A binder to this site on the Megamonas ribosomal L7Ae/L30e/S12e/Gadd45 family protein has to cover a largely helical surface on which hydrophobic side chains lie among lysines, arginines and small polar groups. Burying the hydrocarbon is favourable, but each polar group buried along with it gives up water and needs a partner in return. A ranked series of nanobody (VHH) variants met this problem with different side chains. Nothing was measured in a laboratory: the structures were computed, and each effect was judged from the predicted interface.

The target sequence was: MKSRKLINILSMACRAGKILSGEFVIEKALAGRHNIKLILLAEDTAQATQAKYEKLAEKHKILLRKTPLTKEELANSIGKTDRAAAAVCDDGFGKAVLKILDN

The starting nanobody was: EVQLVESGGGLVQPGGSLTLSCAASGFSFSGENMAWYRQAPGKKRELVAGIFEFDIIFYMDSVKGRFTISRDNAKNSVYLQMNSLRAEDTAVYYCATEDPRSDPRKKGRPELLWGQGTLVTVSS

Residues are numbered sequentially along each chain, not by an antibody scheme. Each design was compared with the parent, meaning the best design up to that point.

The first design, Arg105Phe in CDR3, had lower predicted affinity than the start. The arginine had made no consistent contact with the target, and the variant could not be placed reliably, so the contacts offered no explanation.

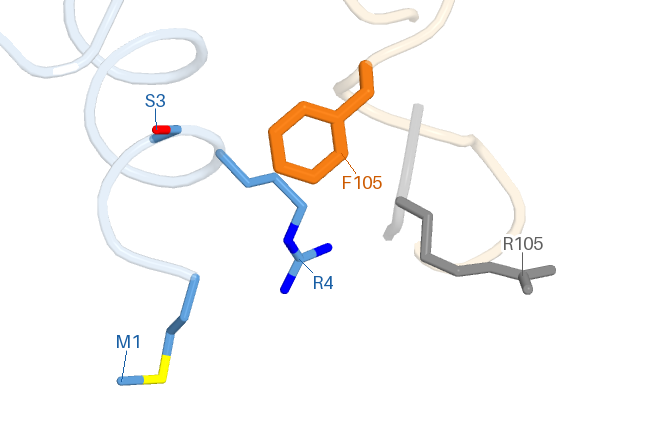
Arg105Phe is laid onto the parent's pose, with the old side chain gray, the new one orange, and target Met1, Ser3 and Arg4 blue. Only one of the repeated predictions is pictured each time, with dashes for its possible hydrogen bonds; the description keeps to bonds found in a majority of the models.

Glu98Asn, also in CDR3, raised predicted affinity and became the parent. The glutamate had formed a salt bridge with target Arg4 and rested against Asn8; asparagine kept only the latter contact. Elsewhere, binder Phe54 reached target Ile100, binder Pro104 reached Ile7, and binder Arg105 hydrogen-bonded to Ser3, while binder Phe52 left Ala96. A short neutral amide may have been easier to bury here than a carboxylate, even a paired one.

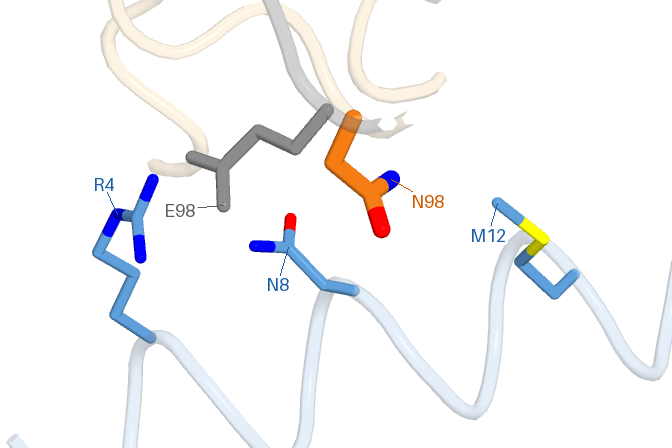
Glu98Asn is shown with target Arg4, Asn8 and Met12.

With Arg109Glu in CDR3, predicted affinity was about the same, and the parent stayed. The arginine had lain against target Arg15, Ile78 and Gly79, close to a like charge. Glutamate removed that repulsion but touched only Gly79, so better electrostatics and poorer packing may have cancelled.

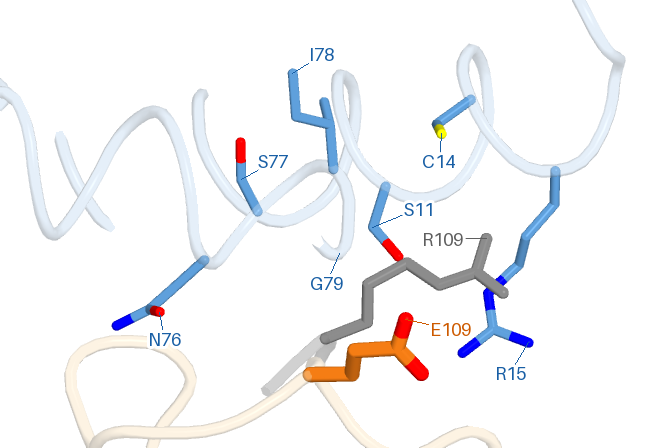
Arg109Glu appears beside target Arg15, Ile78 and Gly79.

Predicted affinity fell with Asn98Ser. Serine still met target Asn8, as asparagine had, but binder Pro110 lost its contact with target Ser77. The smaller side chain perhaps supported CDR3 less well against the target.

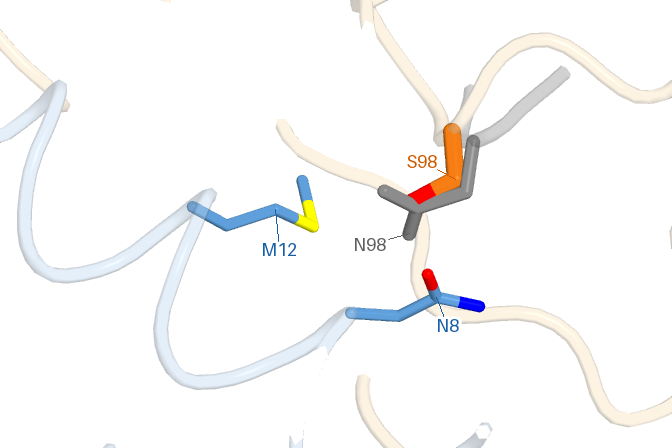
Asn98Ser is drawn with target Asn8 and Met12.

Asn98Gln gave far lower predicted affinity. Glutamine kept the contact with target Asn8 and even added a hydrogen bond to it, while binder Pro110 again parted from target Ser77. These contacts did not account for so large a fall, although an extra methylene could have made the same amide too long for the space.

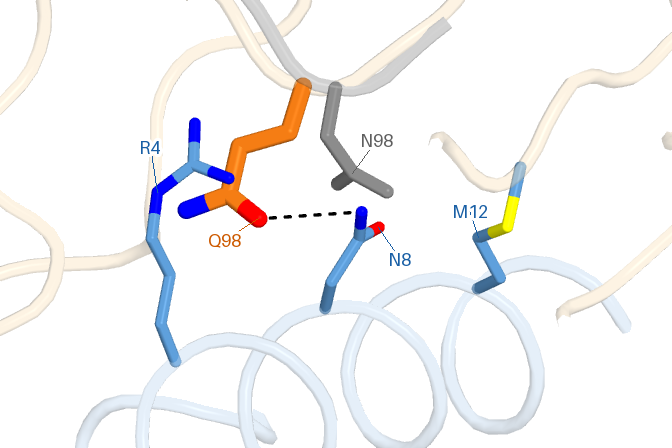
Asn98Gln is shown among target Arg4, Asn8 and Met12.

Arg105Tyr left predicted affinity essentially unchanged and was not kept. In this parent the arginine hydrogen-bonded to target Ser3 and formed a salt bridge with Glu73, whereas tyrosine simply leaned on Glu73. The polar links were apparently worth little more than the ring contact, as is common where water competes for them.

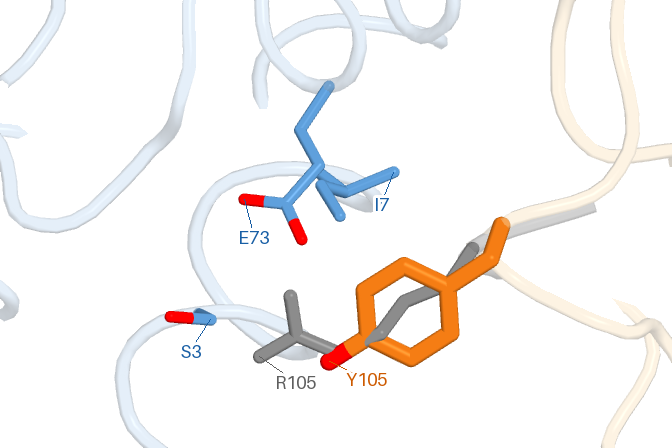
Arg105Tyr appears with target Ser3, Ile7 and Glu73.

In CDR2, Phe58Arg made no appreciable difference to predicted affinity, and phenylalanine remained. Its ring had covered target Ala16, Lys18, Asp90 and Phe93. Arginine lay along Asp90 and Gly92 and formed a salt bridge with the aspartate, but also brought its charge near Lys18. Binder Phe52 regained target Ala96, while CDR3 lost contacts with Ser3 and Ile7. The new ion pair seemed only to repay its costs.

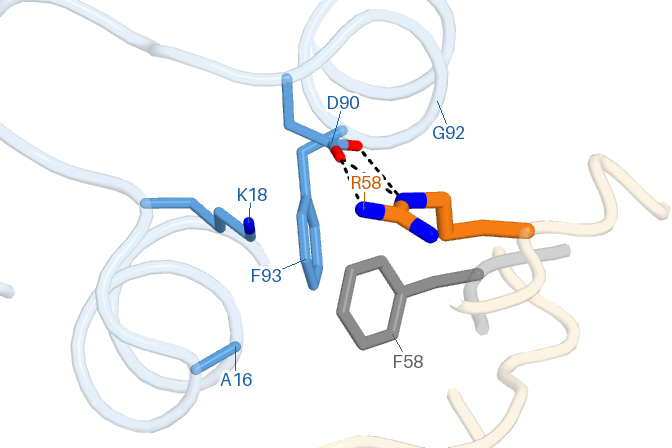
Phe58Arg is drawn with target Ala16, Lys18, Asp90, Gly92 and Phe93.

The CDR3 pair Thr97Leu/Arg109Asn lowered predicted affinity. Position 97 only grazed target Met12 with either side chain. Asn109 touched target Gly79 and hydrogen-bonded to its backbone, but gave up the arginine's contacts with Arg15 and Ile78. Binder Ile56 also left target Gly92, and binder Arg105 lost its bond to Ser3. Reduced packing was a plausible cause, though neither change could be blamed alone.

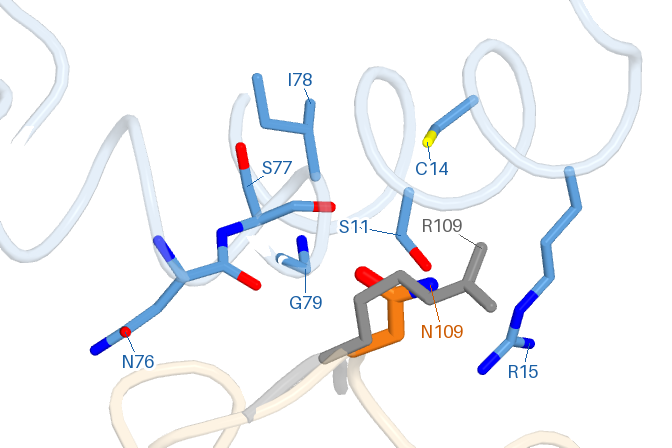
Arg109Asn is shown near target Arg15, Ile78 and Gly79.

For Asn33His in CDR1, predicted affinity was lower. Asparagine had scarcely reached target Asn8, Ile9 and Met12; histidine pressed against them and hydrogen-bonded to the backbone of Lys5. Although binder Phe52 gained target Ala96, binder Phe54, Arg105 and Pro110 lost their respective contacts with Ile100, Ser3 and Ser77. The ring may have improved its own fit by displacing the other loops.

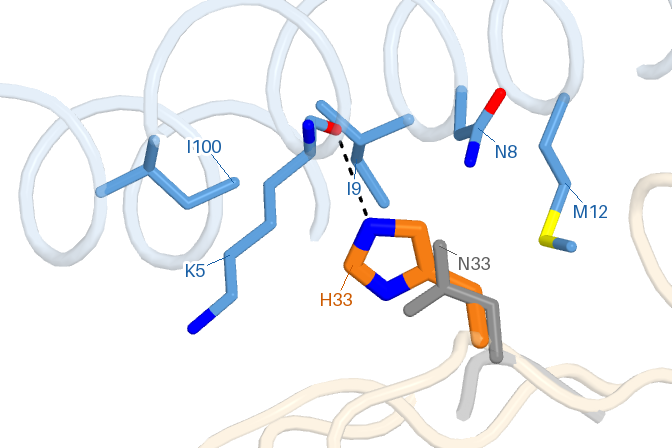
Asn33His appears among target Lys5, Asn8, Ile9 and Met12.

Ala35Ser/Lys107Arg roughly matched the parent in predicted affinity, and neither change was carried forward. In CDR1, alanine had sat against target Met12, which serine hardly touched. In CDR3, the lysine had only brushed target Asn76, whereas arginine found a salt bridge with Glu72. Contacts with target Ile100 and Ser3 were lost elsewhere. The changes may have offset each other, or both may have mattered little.

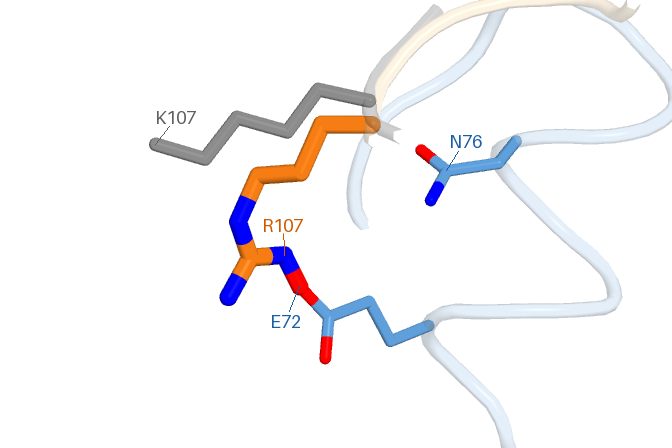
Lys107Arg is drawn with target Glu72 and Asn76.

Predicted affinity held level with Arg109Ile, so the parent was retained. Isoleucine shed the like charge beside target Arg15, nestled against Ser11, Cys14, Arg15 and Ile78, and made a main-chain hydrogen bond with Asn76. Binder Asn98 gained a bond to target Ser11, but binder Arg105 lost its links to Ser3 and Glu73. A hydrocarbon side chain appeared to serve about as well as arginine here.

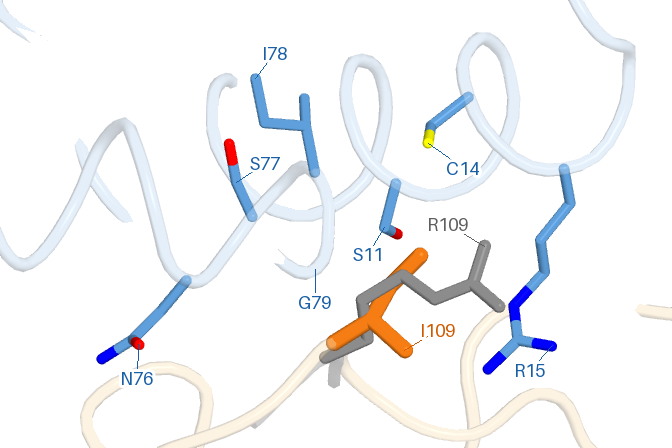
Arg109Ile is shown with target Ser11, Cys14, Arg15, Asn76 and Ile78.

Phe58Thr gave far higher predicted affinity and joined Glu98Asn in the parent. Threonine surrendered the ring's contacts with target Ala16 and Lys18, kept Phe93 and hydrogen-bonded to Asp90. Its hydroxyl and methyl groups plausibly suited a spot where a carboxylate adjoins an aromatic ring, without placing a charge near Lys18 as arginine had.

The smaller residue may also have let the whole binder settle differently. Binder Phe52 exchanged target Met12 for Ala96, binder Asn98 bonded to Ser11, and binder Arg109 reached Cys14, while some CDR2 packing against target Lys5 and Ile100 disappeared.

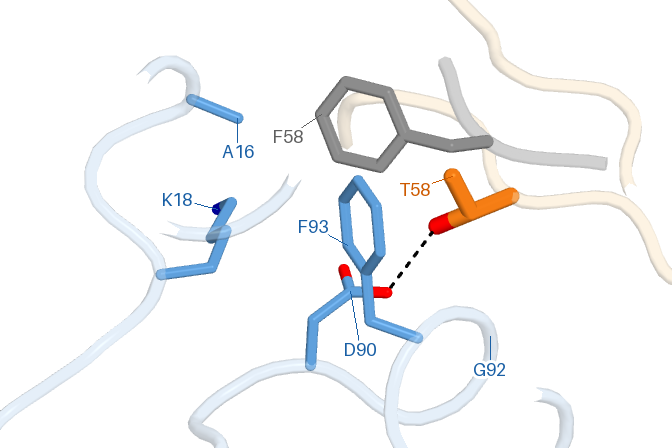
Phe58Thr appears with target Ala16, Lys18, Asp90 and Phe93.

With Thr58Tyr/Lys107Arg, predicted affinity dropped steeply. Tyrosine lay against target Lys18 and Asp90, without threonine's hydrogen bond or its contact with Phe93. Binder Arg109 also lost its hold on target Cys14, Asn76 and Ile78. Position 107 merely skimmed Asn76 before and after, which made the return of a large ring at 58 the likelier cause, though this design did not isolate it.

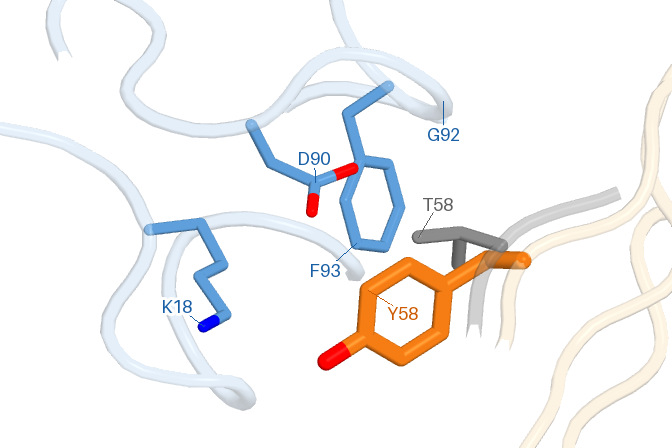
Thr58Tyr is drawn beside target Lys18, Asp90, Gly92 and Phe93.

Asn33Ala/Asn98Glu had much lower predicted affinity than the parent. Position 33 kept its contact with target Met12. At 98, glutamate recovered the salt bridge with target Arg4 but forfeited asparagine's hydrogen bonds to Ser11 and the Asn8 backbone. Binder Ala35 left target Met12, and binder Glu111 lost its salt bridge with Arg15. The result agreed with the earlier preference for asparagine at 98, although the alanine may have contributed.

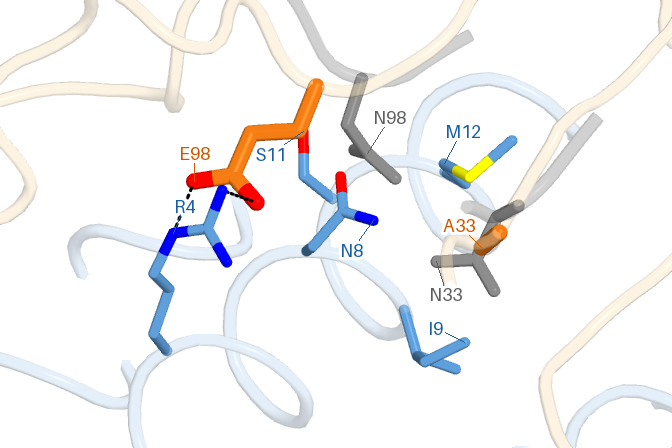
Asn33Ala/Asn98Glu is shown with target Arg4, Asn8, Ile9, Ser11 and Met12.

Predicted affinity rose with Phe29Val/Arg105Phe, and both changes passed into the parent. Position 29 in CDR1 had no lasting target contact in either form. Arg105 had none in the outgoing parent either, but phenylalanine lay across target Ser3, Arg4 and Ile7, while binder Arg109 lost its main-chain bond with Asn76. Burial of the ring offered a reasonable explanation. Yet Arg105Phe alone had lowered the start's predicted affinity, so any benefit presumably depended on Val29 or on the changes already made at 58 and 98.

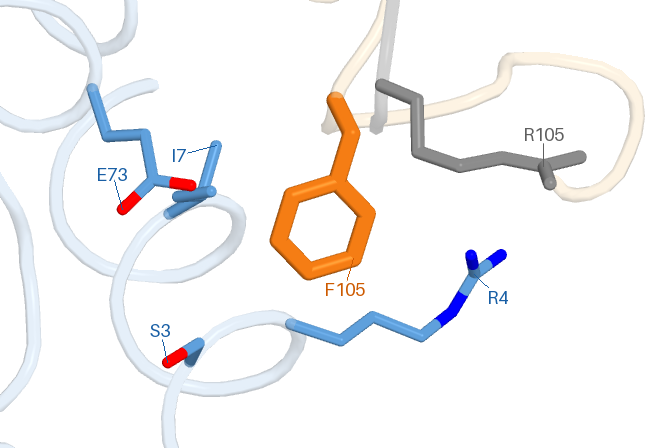
Arg105Phe appears with target Ser3, Arg4, Ile7 and Glu73.

On this parent, Arg109Ile produced no clear shift in predicted affinity and was set aside. Isoleucine reproduced the arginine's packing against target Cys14, Arg15, Ser77, Ile78 and Gly79, and added Ser11. Since removing the positive charge again brought no gain, repulsion from Arg15 was probably a minor burden.

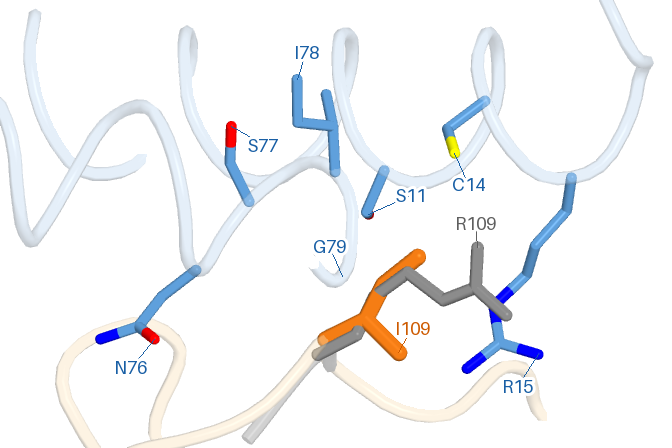
Arg109Ile is drawn among target Ser11, Cys14, Arg15, Ser77, Ile78 and Gly79.

Phe105Val/Arg109Tyr came out about even in predicted affinity, leaving the parent in place. Valine retained only target Arg4 from the phenylalanine's contacts. Tyrosine covered the same target residues as Arg109, plus Ser11, and restored the main-chain bond with Asn76. Binder Asp103 gained a salt bridge with target Arg4, but binder Asn98 lost its bond to Ser11, and the backbones of binder Lys106 and Gly108 lost theirs to Asn76. Gains and losses along CDR3 may have balanced.

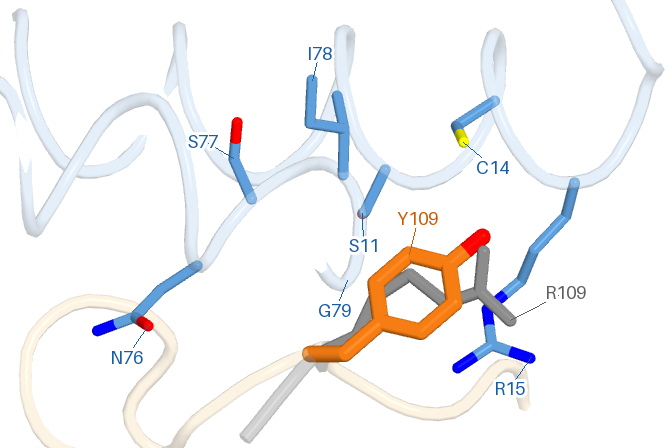
Arg109Tyr is shown near target Ser11, Cys14, Arg15 and Asn76 through Gly79.

Asn98Leu lowered predicted affinity sharply. Leucine, similar to asparagine in shape, still touched target Asn8 but could not make the hydrogen bonds to its backbone or to Ser11. Binder Arg109 withdrew from target Cys14, Ser77 and Ile78, and new contacts from binder Asn33, Phe52 and Pro110 did not compensate. The position seemed to need the amide's polarity as well as its size.

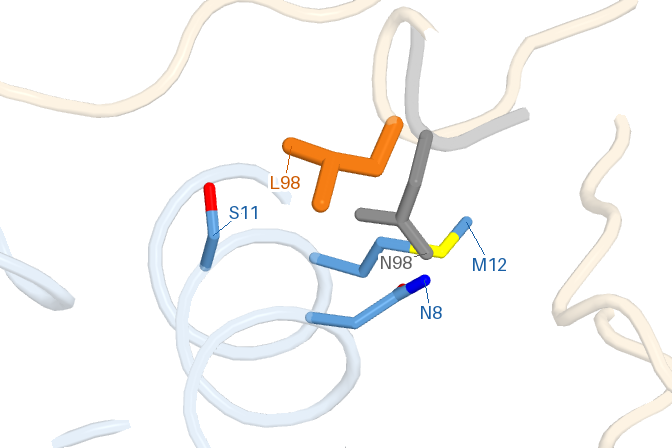
Asn98Leu appears with target Asn8, Ser11 and Met12.

The best design overall was Phe29Val/Phe58Thr/Glu98Asn/Arg105Phe, with a confidently modelled interface and far higher predicted affinity than the start. Its sequence was: EVQLVESGGGLVQPGGSLTLSCAASGFSVSGENMAWYRQAPGKKRELVAGIFEFDIITYMDSVKGRFTISRDNAKNSVYLQMNSLRAEDTAVYYCATNDPRSDPFKKGRPELLWGQGTLVTVSS

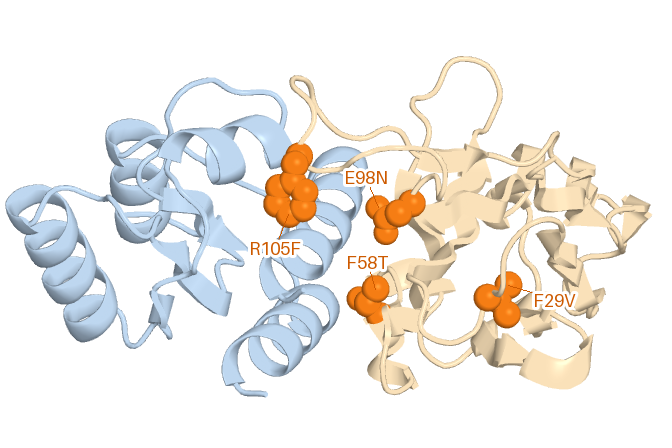
The whole final complex is shown with the target pale blue, the binder pale orange and the side chains that differ from the start as orange spheres.

Against this target, the predictions favoured short, neutral hydrogen-bonding residues at two binder positions. Asparagine at 98 engaged target Ser11 and the Asn8 backbone, and shorter, longer, charged and nonpolar alternatives all fared worse. Threonine at 58 served target Asp90 and Phe93 together and was preferred to bulky residues. Around them lay largely hydrophobic contacts, most of them never varied: binder Ala35, Tyr37 and Leu47 covered the patch of target Met12, Ala16 and Phe93, while binder Phe52, Phe54 and Ile56 lined the helix from Gly92 to Lys99. Binder Glu53 and Glu111 paired with target Lys5 and Arg15, and the CDR3 backbone bonded to Asn76.

The other CDR3 positions that were varied looked more permissive. Phenylalanine at 105 suited target Ser3, Arg4 and Ile7, but was favoured only in company with the other changes. Position 109 accepted arginine, isoleucine or glutamate, and tyrosine alongside Val105. The predictions argued against a ring at 58, histidine at 33 and every tested replacement for Asn98, and against choosing a side chain for its salt bridge alone, since no design that introduced one had higher predicted affinity than its parent.